Client: My target is a bacterial PTS sugar transporter subunit IIA: MDIHKMMSPNRVVLDLKGKTKEQVLVELVEAQATSETVKNPDKLKKAILERESIMSTGIGISIAIPHAKIADVTDFTLAVGRKKDGIDYDSLDGQPVKIIIMIAAPEGQQNTYLRVLAKVTHVLRDDGARAKILAAKAPEEVIALFENV

My starting design is a 93-residue minibinder: GTKVKISLKELPSDDPNEYIYELILDVNAESGEKFTESVKFKNKPKQEFPEPEWFEINDKFFEEIIEVVQETLPMIVLAILVLVYKIKKRLGQ

The two are predicted to dock like this:
């Protein structure tokens, strides 16, 4: 499973403009919408926001992993957002989120879905990896962090 | 090896449309040290969770967890993995 192949430079947003949790989530759905694999961006947006309302994906250490599984996604598609100043995300540890990786998943691949979530979390829990994302000057620097996962 | 017992505890809430939970990992370290790591979170639907169970922290830990946790709980799996990271860091692993 090659997580970096689920990414693309045009879906890495190094300077999220949103000021709120919903605004940055919508911004990342728009990035996801640039992929041929995302057939219905409006449906993805609704699914992401609905899933996030159940339980915040801000899991601590300044990261969030918004995710949704819908029929209109034909292959796993990842978007990355950075907000250096942090966003109030209602995180489990009560701290701002600076790095967001959104996962758009097809239906019917539950085991792969959980493995993608776990692998993304594994990379992001590393202090060095988060520092490199925060310091990155090009999208390719972010994607490279996932090449040997 | 080091073992963890994973449980989900419902806490009192003032909002009848919102549930507060604590995800708890009780640790029996290989050294004999015992301690607890936990995180609290809010959830709007009521959340069901399996009976508490002991797991060994090893290469098969993730595989065993996903067999226990339902599809509707991927965020709980992520929270478990973050807490296991904190546990390993505390134990110098």
């Amino acid at each position: 499973m090659d997580i970096h192949k689920m990414m693309s430079p045009n879906r890495v947003v190094l300077d999220l403009k949103g000021k709120t949790k919903e605004q940055v989530l919508v911004e990342l759905v728009e990035a996801q919408a640039t992929s041929e694999t995302v057939k219905n961006p409006d449906k993805l947006k609704k699914a992401i926001l609905e899933r996030e309302s159940i339980m915040s994906t801000g899991i601590g250490i300044s990261i969030a992993i918004p995710h949704a599984k819908i029929a209109d996604v034909t292959d796993f598609t990842l978007a990355v957002g950075r907000k250096k100043d942090g966003i109030d995300y209602d995180s489990l540890d009560g701290q701002p989120v600076k790095i967001i990786i959104m996962i758009a998943a097809p239906e019917g691949q539950q085991n792969t879905y959980l493995r993608v979530l776990a692998k993304v979390t594994h990379v992001l829990r590393d202090d060095g990896a988060r520092a490199k994302i925060l310091a990155a000057k090009a999208p390719e620097e972010v994607i490279a962090l996932f090449e040997n996962v | 090896g080091t073992k963890v017992k994973i449980s989900l505890k419902e806490l009192p809430s003032d909002d009848p449309n919102e549930y507060i939970y604590e995800l708890i990992l009780d640790v029996n370290a290989e050294s004999g040290e015992k301690f607890t790591e936990s995180v609290k979170f809010k959830n709007k639907p009521k959340q069901e969770f399996p009976e508490p169970e002991w797991f060994e922290i090893n290469d098969k830990f993730f595989e065993e967890i996903i067999e226990v946790v339902q599809e509707t709980l991927p965020m709980i799996v992520l929270a478990i993995l973050v807490l296991v990271y904190k546990i390993k860091k505390r134990l110098g692993q």

How does it sit on the target?

Consultant: Every structure and outcome here is computed, with no binding measurements behind it. The binder's second helix lays P74, M75, L78, L81, V82 and Y85 across target M55, I59, L114, L117, A118 and R125. Its first helix meets target L114, R115 and A118, while its third strand rests against target I54, M55 and L92.

Client: What happens with the binder swaps P45E and F62E?

Consultant: Together they are predicted to improve binding, and both are kept. Loop position 45 has no stable contact before or after. In the first helix, F62 lay against target R115 and A118, whereas E62 forms a salt bridge with target R125. An acid plausibly suits this arginine-rich patch, though neither swap is tested alone.

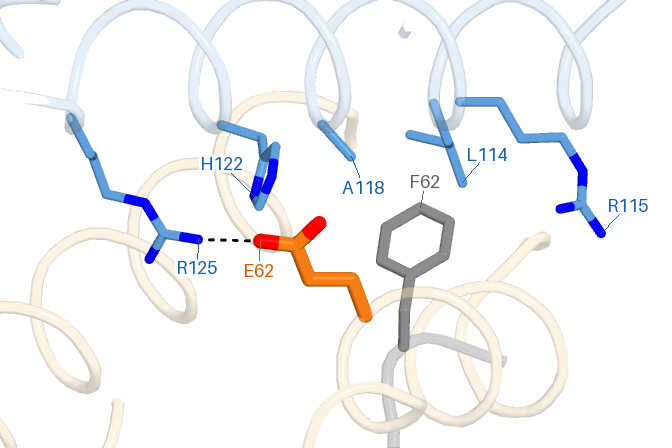
F62E is shown near target R115, A118 and R125, with the old side chain gray, the new one orange and target residues blue. Throughout, dashed lines are the polar contacts of just the one model drawn; the text follows the consensus of the predictions, so the two can differ.

Client: What about E67D, in the same helix?

Consultant: It is predicted to be tolerated, with no clear gain, so E67 stays. Either acid pairs with target R115, which suggests that this bridge can accommodate a shorter side chain.

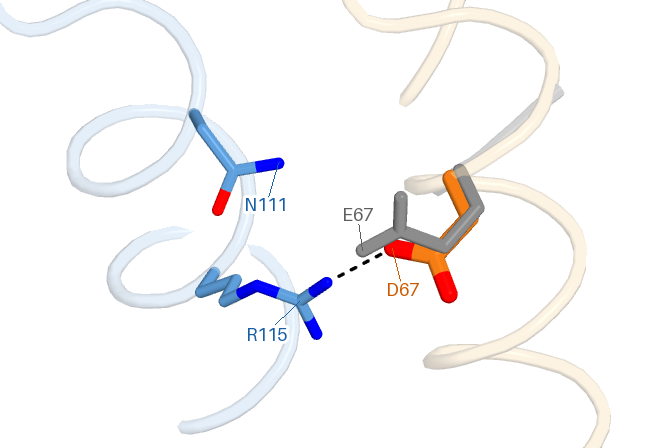
E67D is shown beside target N111 and R115.

Client: And M75I, in the second helix?

Consultant: It ranks about level with the best design so far, which keeps M75. Methionine touches target I54 and M55, while isoleucine retains only M55. Another hydrophobic side chain seems adequate here.

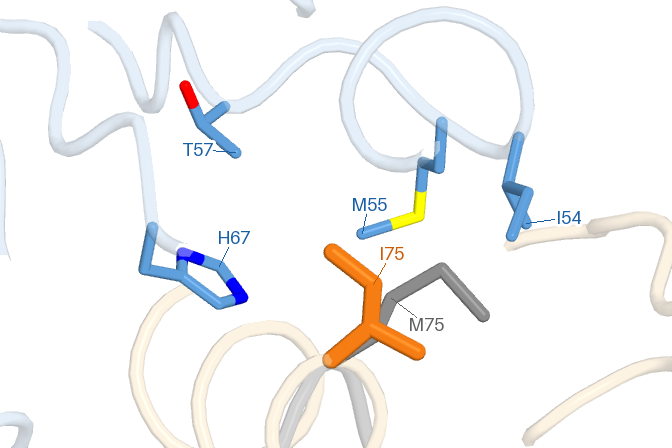
M75I is shown with target I54, M55, T57 and H67.

Client: How do I66D and T72N fare?

Consultant: Computed binding goes down, and neither is kept. Binder I66 rested on target L114 and R115, and loop residue T72 made a backbone hydrogen bond to target Q110. Neither replacement holds a contact. The binder shifts, gaining contacts with target L92 and S53 but losing others with N111, Y113 and R115. Aspartate is probably a poor neighbor for leucine, although either swap could be responsible.

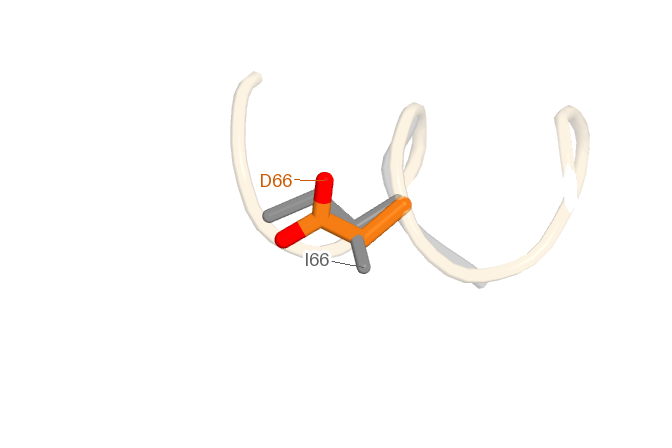
I66D is shown with the old binder laid onto the new pose.

Client: What does L73D do?

Consultant: It is predicted to improve binding greatly, and it is carried forward. In the loop between the helices, L73 had no consistent partner, while D73 forms a salt bridge with target R51. Binder N43 also gains target M55, and binder K44 gains target S53 and a backbone-to-backbone hydrogen bond with target I54. Some contacts with target Q110, N111 and Y113 are lost. The new charge pair appears to settle the binder against the R51 side of the site.

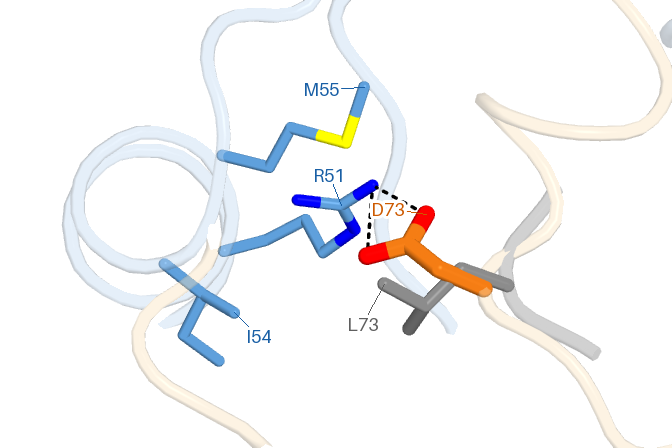
L73D is shown near target R51, I54 and M55, with the old binder laid onto the new pose.

Client: How about V82I?

Consultant: Computed binding is essentially unchanged, so V82 remains. From the second helix, valine touches target I59, and isoleucine also reaches target I61 and T121. Touching more residues does not necessarily raise a design's rank.

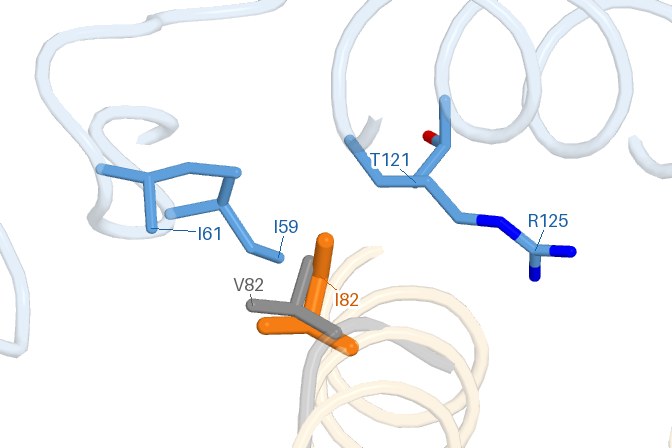
V82I is shown among target I59, I61, T121 and R125.

Client: What about the loop swaps K44H and Q70L?

Consultant: That design ranks far lower and is set aside. H44 keeps the backbone bond and packing with target I54 but loses lysine's contact with target S53. Q70 only grazed target Q110, N111 and L114, while L70 lies against the first two and makes a backbone hydrogen bond to Q110. Binder K88 also approaches the similarly charged target R125. That repulsion and the lost S53 contact may contribute, but the contacts do not fully explain so large a drop.

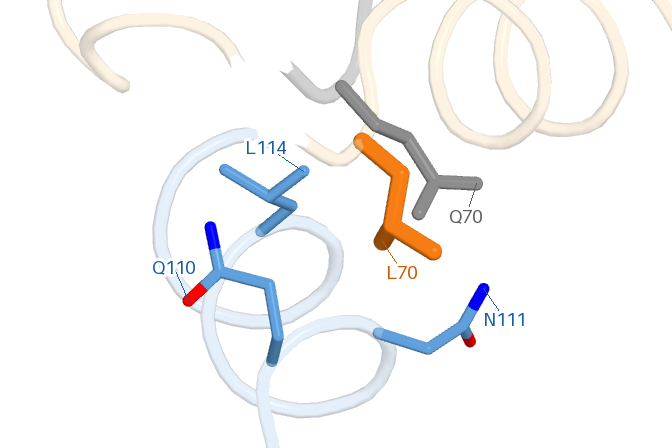
Q70L is shown beside target Q110, N111 and L114.

Client: And Q70V with D73I?

Consultant: The pair is predicted to be very damaging and is dropped. V70, like glutamine, only brushes the target, and I73 cannot form the bridge to target R51. Binder N43 and K44 lose the contacts that arrived with D73, though the second helix gains some packing. This fits the idea that D73 helps position the binder.

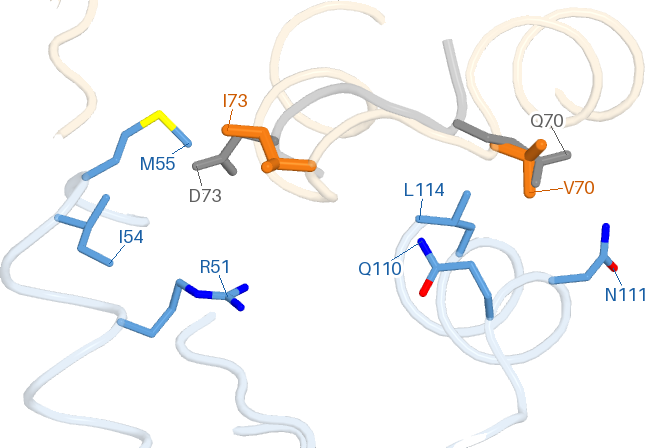
Q70V and D73I are shown with target R51, I54, M55, Q110, N111 and L114.

Client: What comes of A79I?

Consultant: Computed binding goes up, making this the best design so far. Alanine in the second helix scarcely reached target L92, whereas isoleucine sits against it. The added hydrophobic contact apparently outweighs a lost hydrogen bond from binder Y85 to the backbone of target R125.

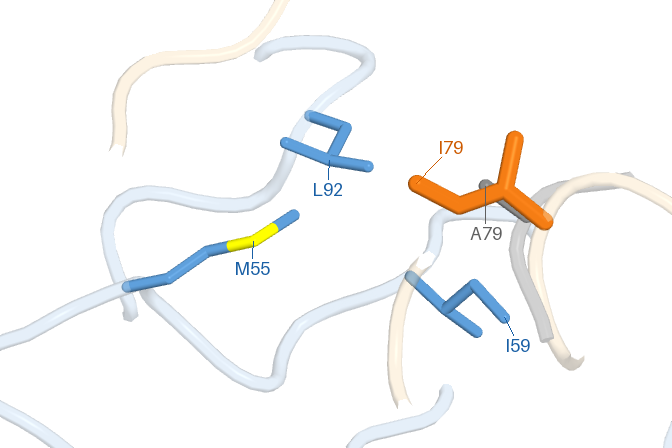
A79I is shown near target M55, I59 and L92.

Client: How do L81V and Y85L compare, farther along that helix?

Consultant: They are predicted to impair binding severely, so neither stays. L81 touched target A118 and made a backbone hydrogen bond to target R125, while V81 meets target T121. Y85 lay along R125 and hydrogen-bonded to target D126, while L85, lacking the ring and hydroxyl, meets target I61. The binder also moves, and its N43 and K44 lose contacts with target M55 and S53. Losing tyrosine is a plausible cause, but it is not isolated.

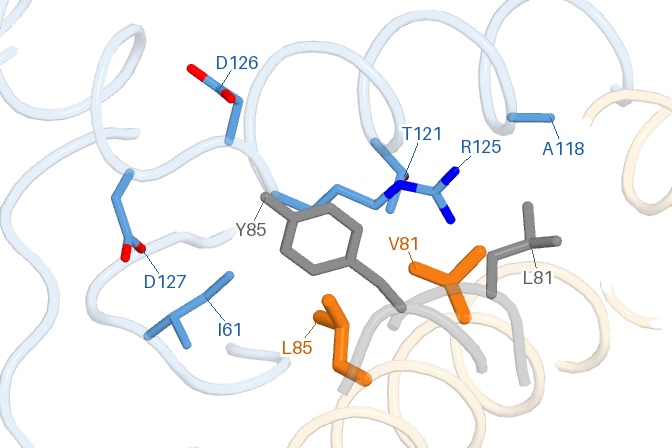
L81V and Y85L are shown with target I61, A118, T121, R125 and D126.

Client: What if Q70V is paired with L81F?

Consultant: The design ranks lower and is not kept. V70 preserves glutamine's contact with target L114 and adds a backbone hydrogen bond to target Q110. F81 still touches target A118, but the backbone bond to target R125 disappears. The ring may be too bulky there, though valine could share the blame.

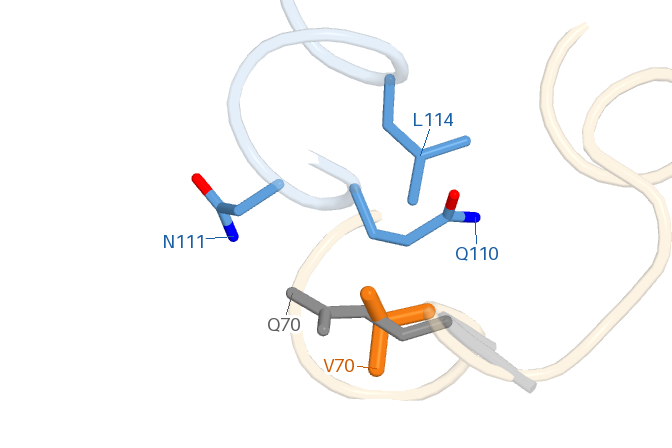
Q70V is shown near target Q110, N111 and L114.

Client: And Q70E with M75N?

Consultant: Computed binding goes down, so both are left out. E70 keeps target L114 and adds Q110. Binder M75 had spread across target M55, T57, I59 and H67. N75 still touches target M55 and hydrogen-bonds to H67 and the backbone of M55 and S56, but gives up T57 and I59. Burying a polar group costs it its bonds to water, which the new bonds may not repay. The effect of E70 cannot be separated out.

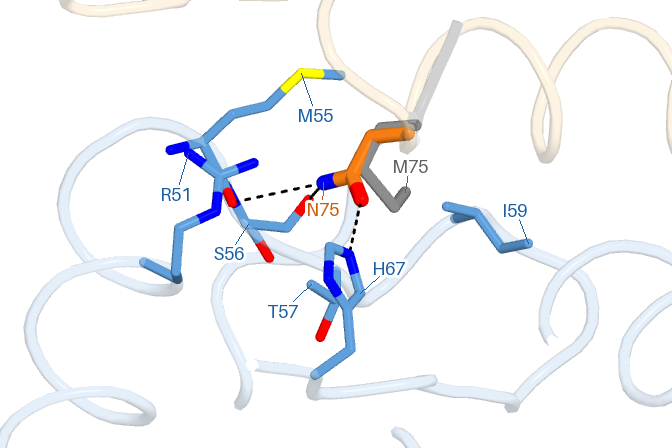
M75N is shown among target M55, S56, T57, I59 and H67.

Client: What do V39M and D73E give?

Consultant: They are predicted to impair binding and are not adopted. Either residue at strand position 39 touches target L92. E73 keeps the bridge to target R51 and adds target M55. Elsewhere, binder Q70 and P74 lose target L114 and L117 respectively, binder L78 gains target I59, and binder K88 nears target R125. Either longer side chain might disturb the fit while keeping its partner.

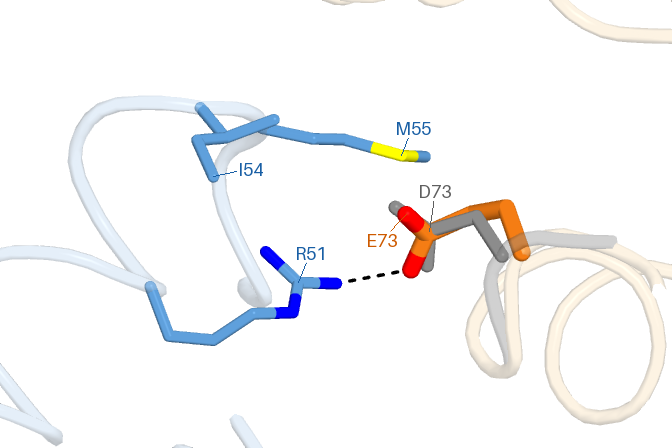
D73E is shown beside target R51, I54 and M55.

Client: How does L78F do alone?

Consultant: It is predicted to be damaging, so L78 stays. Leucine in the second helix contacts target I65 and L117, and phenylalanine adds target I59 and T121. However, binder Q70 leaves target L114, and binder L81 loses its backbone bond to target R125. The ring seems to fit at the expense of other contacts.

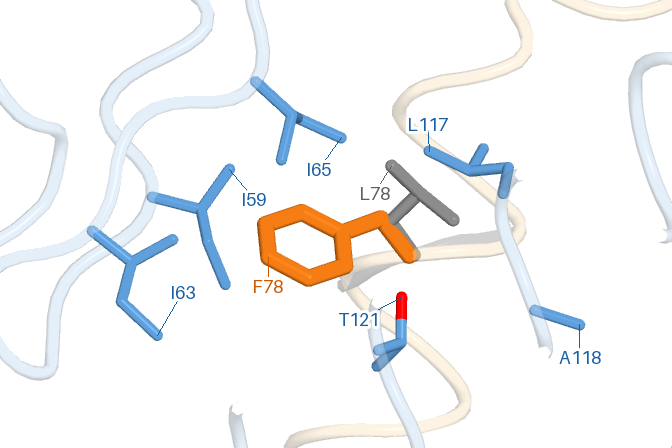
L78F is shown among target I59, I65, L117 and T121.

Client: What about V77L with L81T?

Consultant: This pair is predicted to be advantageous, and both are kept. V77 had no lasting contact, whereas L77 reaches from the second helix to target L114. T81 trades leucine's contact with target A118 for T121 and R125, preserving the backbone bond to R125. Binder E67 loses its bridge to target R115, binder Q70 leaves L114, and binder K88 nears R125. The new packing presumably outweighs these costs, but neither swap can take sole credit.

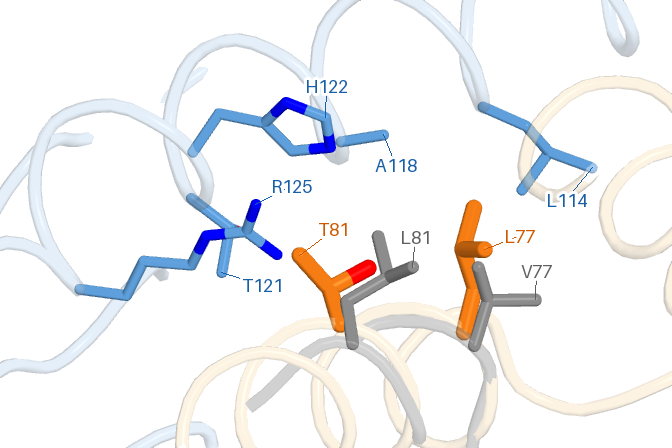
V77L and L81T are shown with target L114, A118, T121 and R125.

Client: And I66D with D73Q?

Consultant: Computed binding goes down sharply, and both are discarded. D66 gives up isoleucine's packing against target L114 and R115, and neutral Q73 loses the bridge to target R51. A regained bridge from binder E62 to target R125 does not make up the difference. Both losses echo earlier designs that ranked lower, so each may contribute.

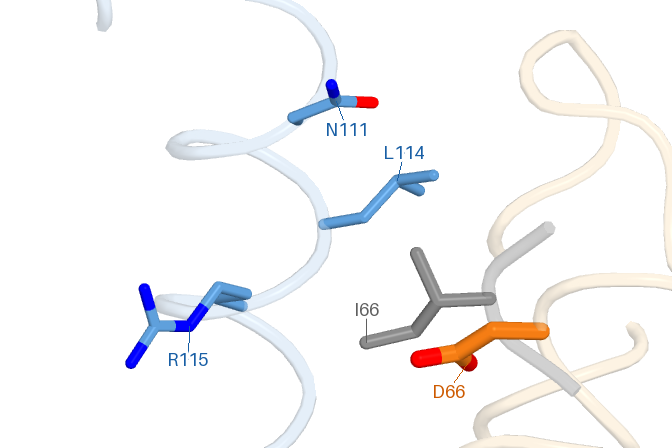
I66D is shown near target N111, L114 and R115.

Client: Which design comes out best overall?

Consultant: The one carrying P45E, F62E, L73D, V77L, A79I and L81T. It ranks far higher than the start, and its interface is predicted with confidence. Its sequence is: GTKVKISLKELPSDDPNEYIYELILDVNAESGEKFTESVKFKNKEKQEFPEPEWFEINDKFEEEIIEVVQETDPMILLIITVLVYKIKKRLGQ

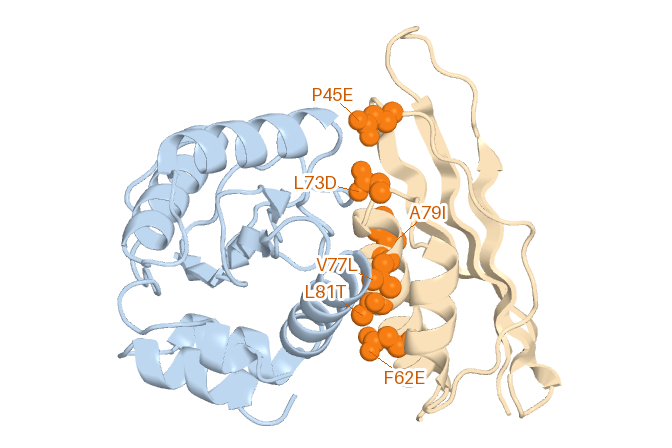
The whole final complex is shown with the target pale blue, the binder pale orange and side chains that differ from the start as orange spheres.

Client: So what does this target want from a binder?

Consultant: The predictions favor a hydrophobic center with well-placed polar partners around it. The clearest evidence, from single swaps, supports aspartate at binder position 73 facing target R51 and isoleucine at 79 against target L92. In the center, they favor binder I66, P74 and L77 on target L114, methionine or isoleucine at 75 on target M55, leucine at 78 on target I65 and L117, and valine or isoleucine at 82 on target I59.

Paired swaps give less certain support to binder K44 beside target S53 and I54, binder E62 near target H122 and R125, binder T81 against target T121 and R125, and binder Y85 reaching target D126.

The predictions disfavor phenylalanine at 78. Designs also rank lower when they replace D73, put aspartate at 66 or asparagine at 75, or place valine or phenylalanine at 81, although each of those came with another swap. Throughout, the fit of a side chain appears to matter more than how many residues it touches.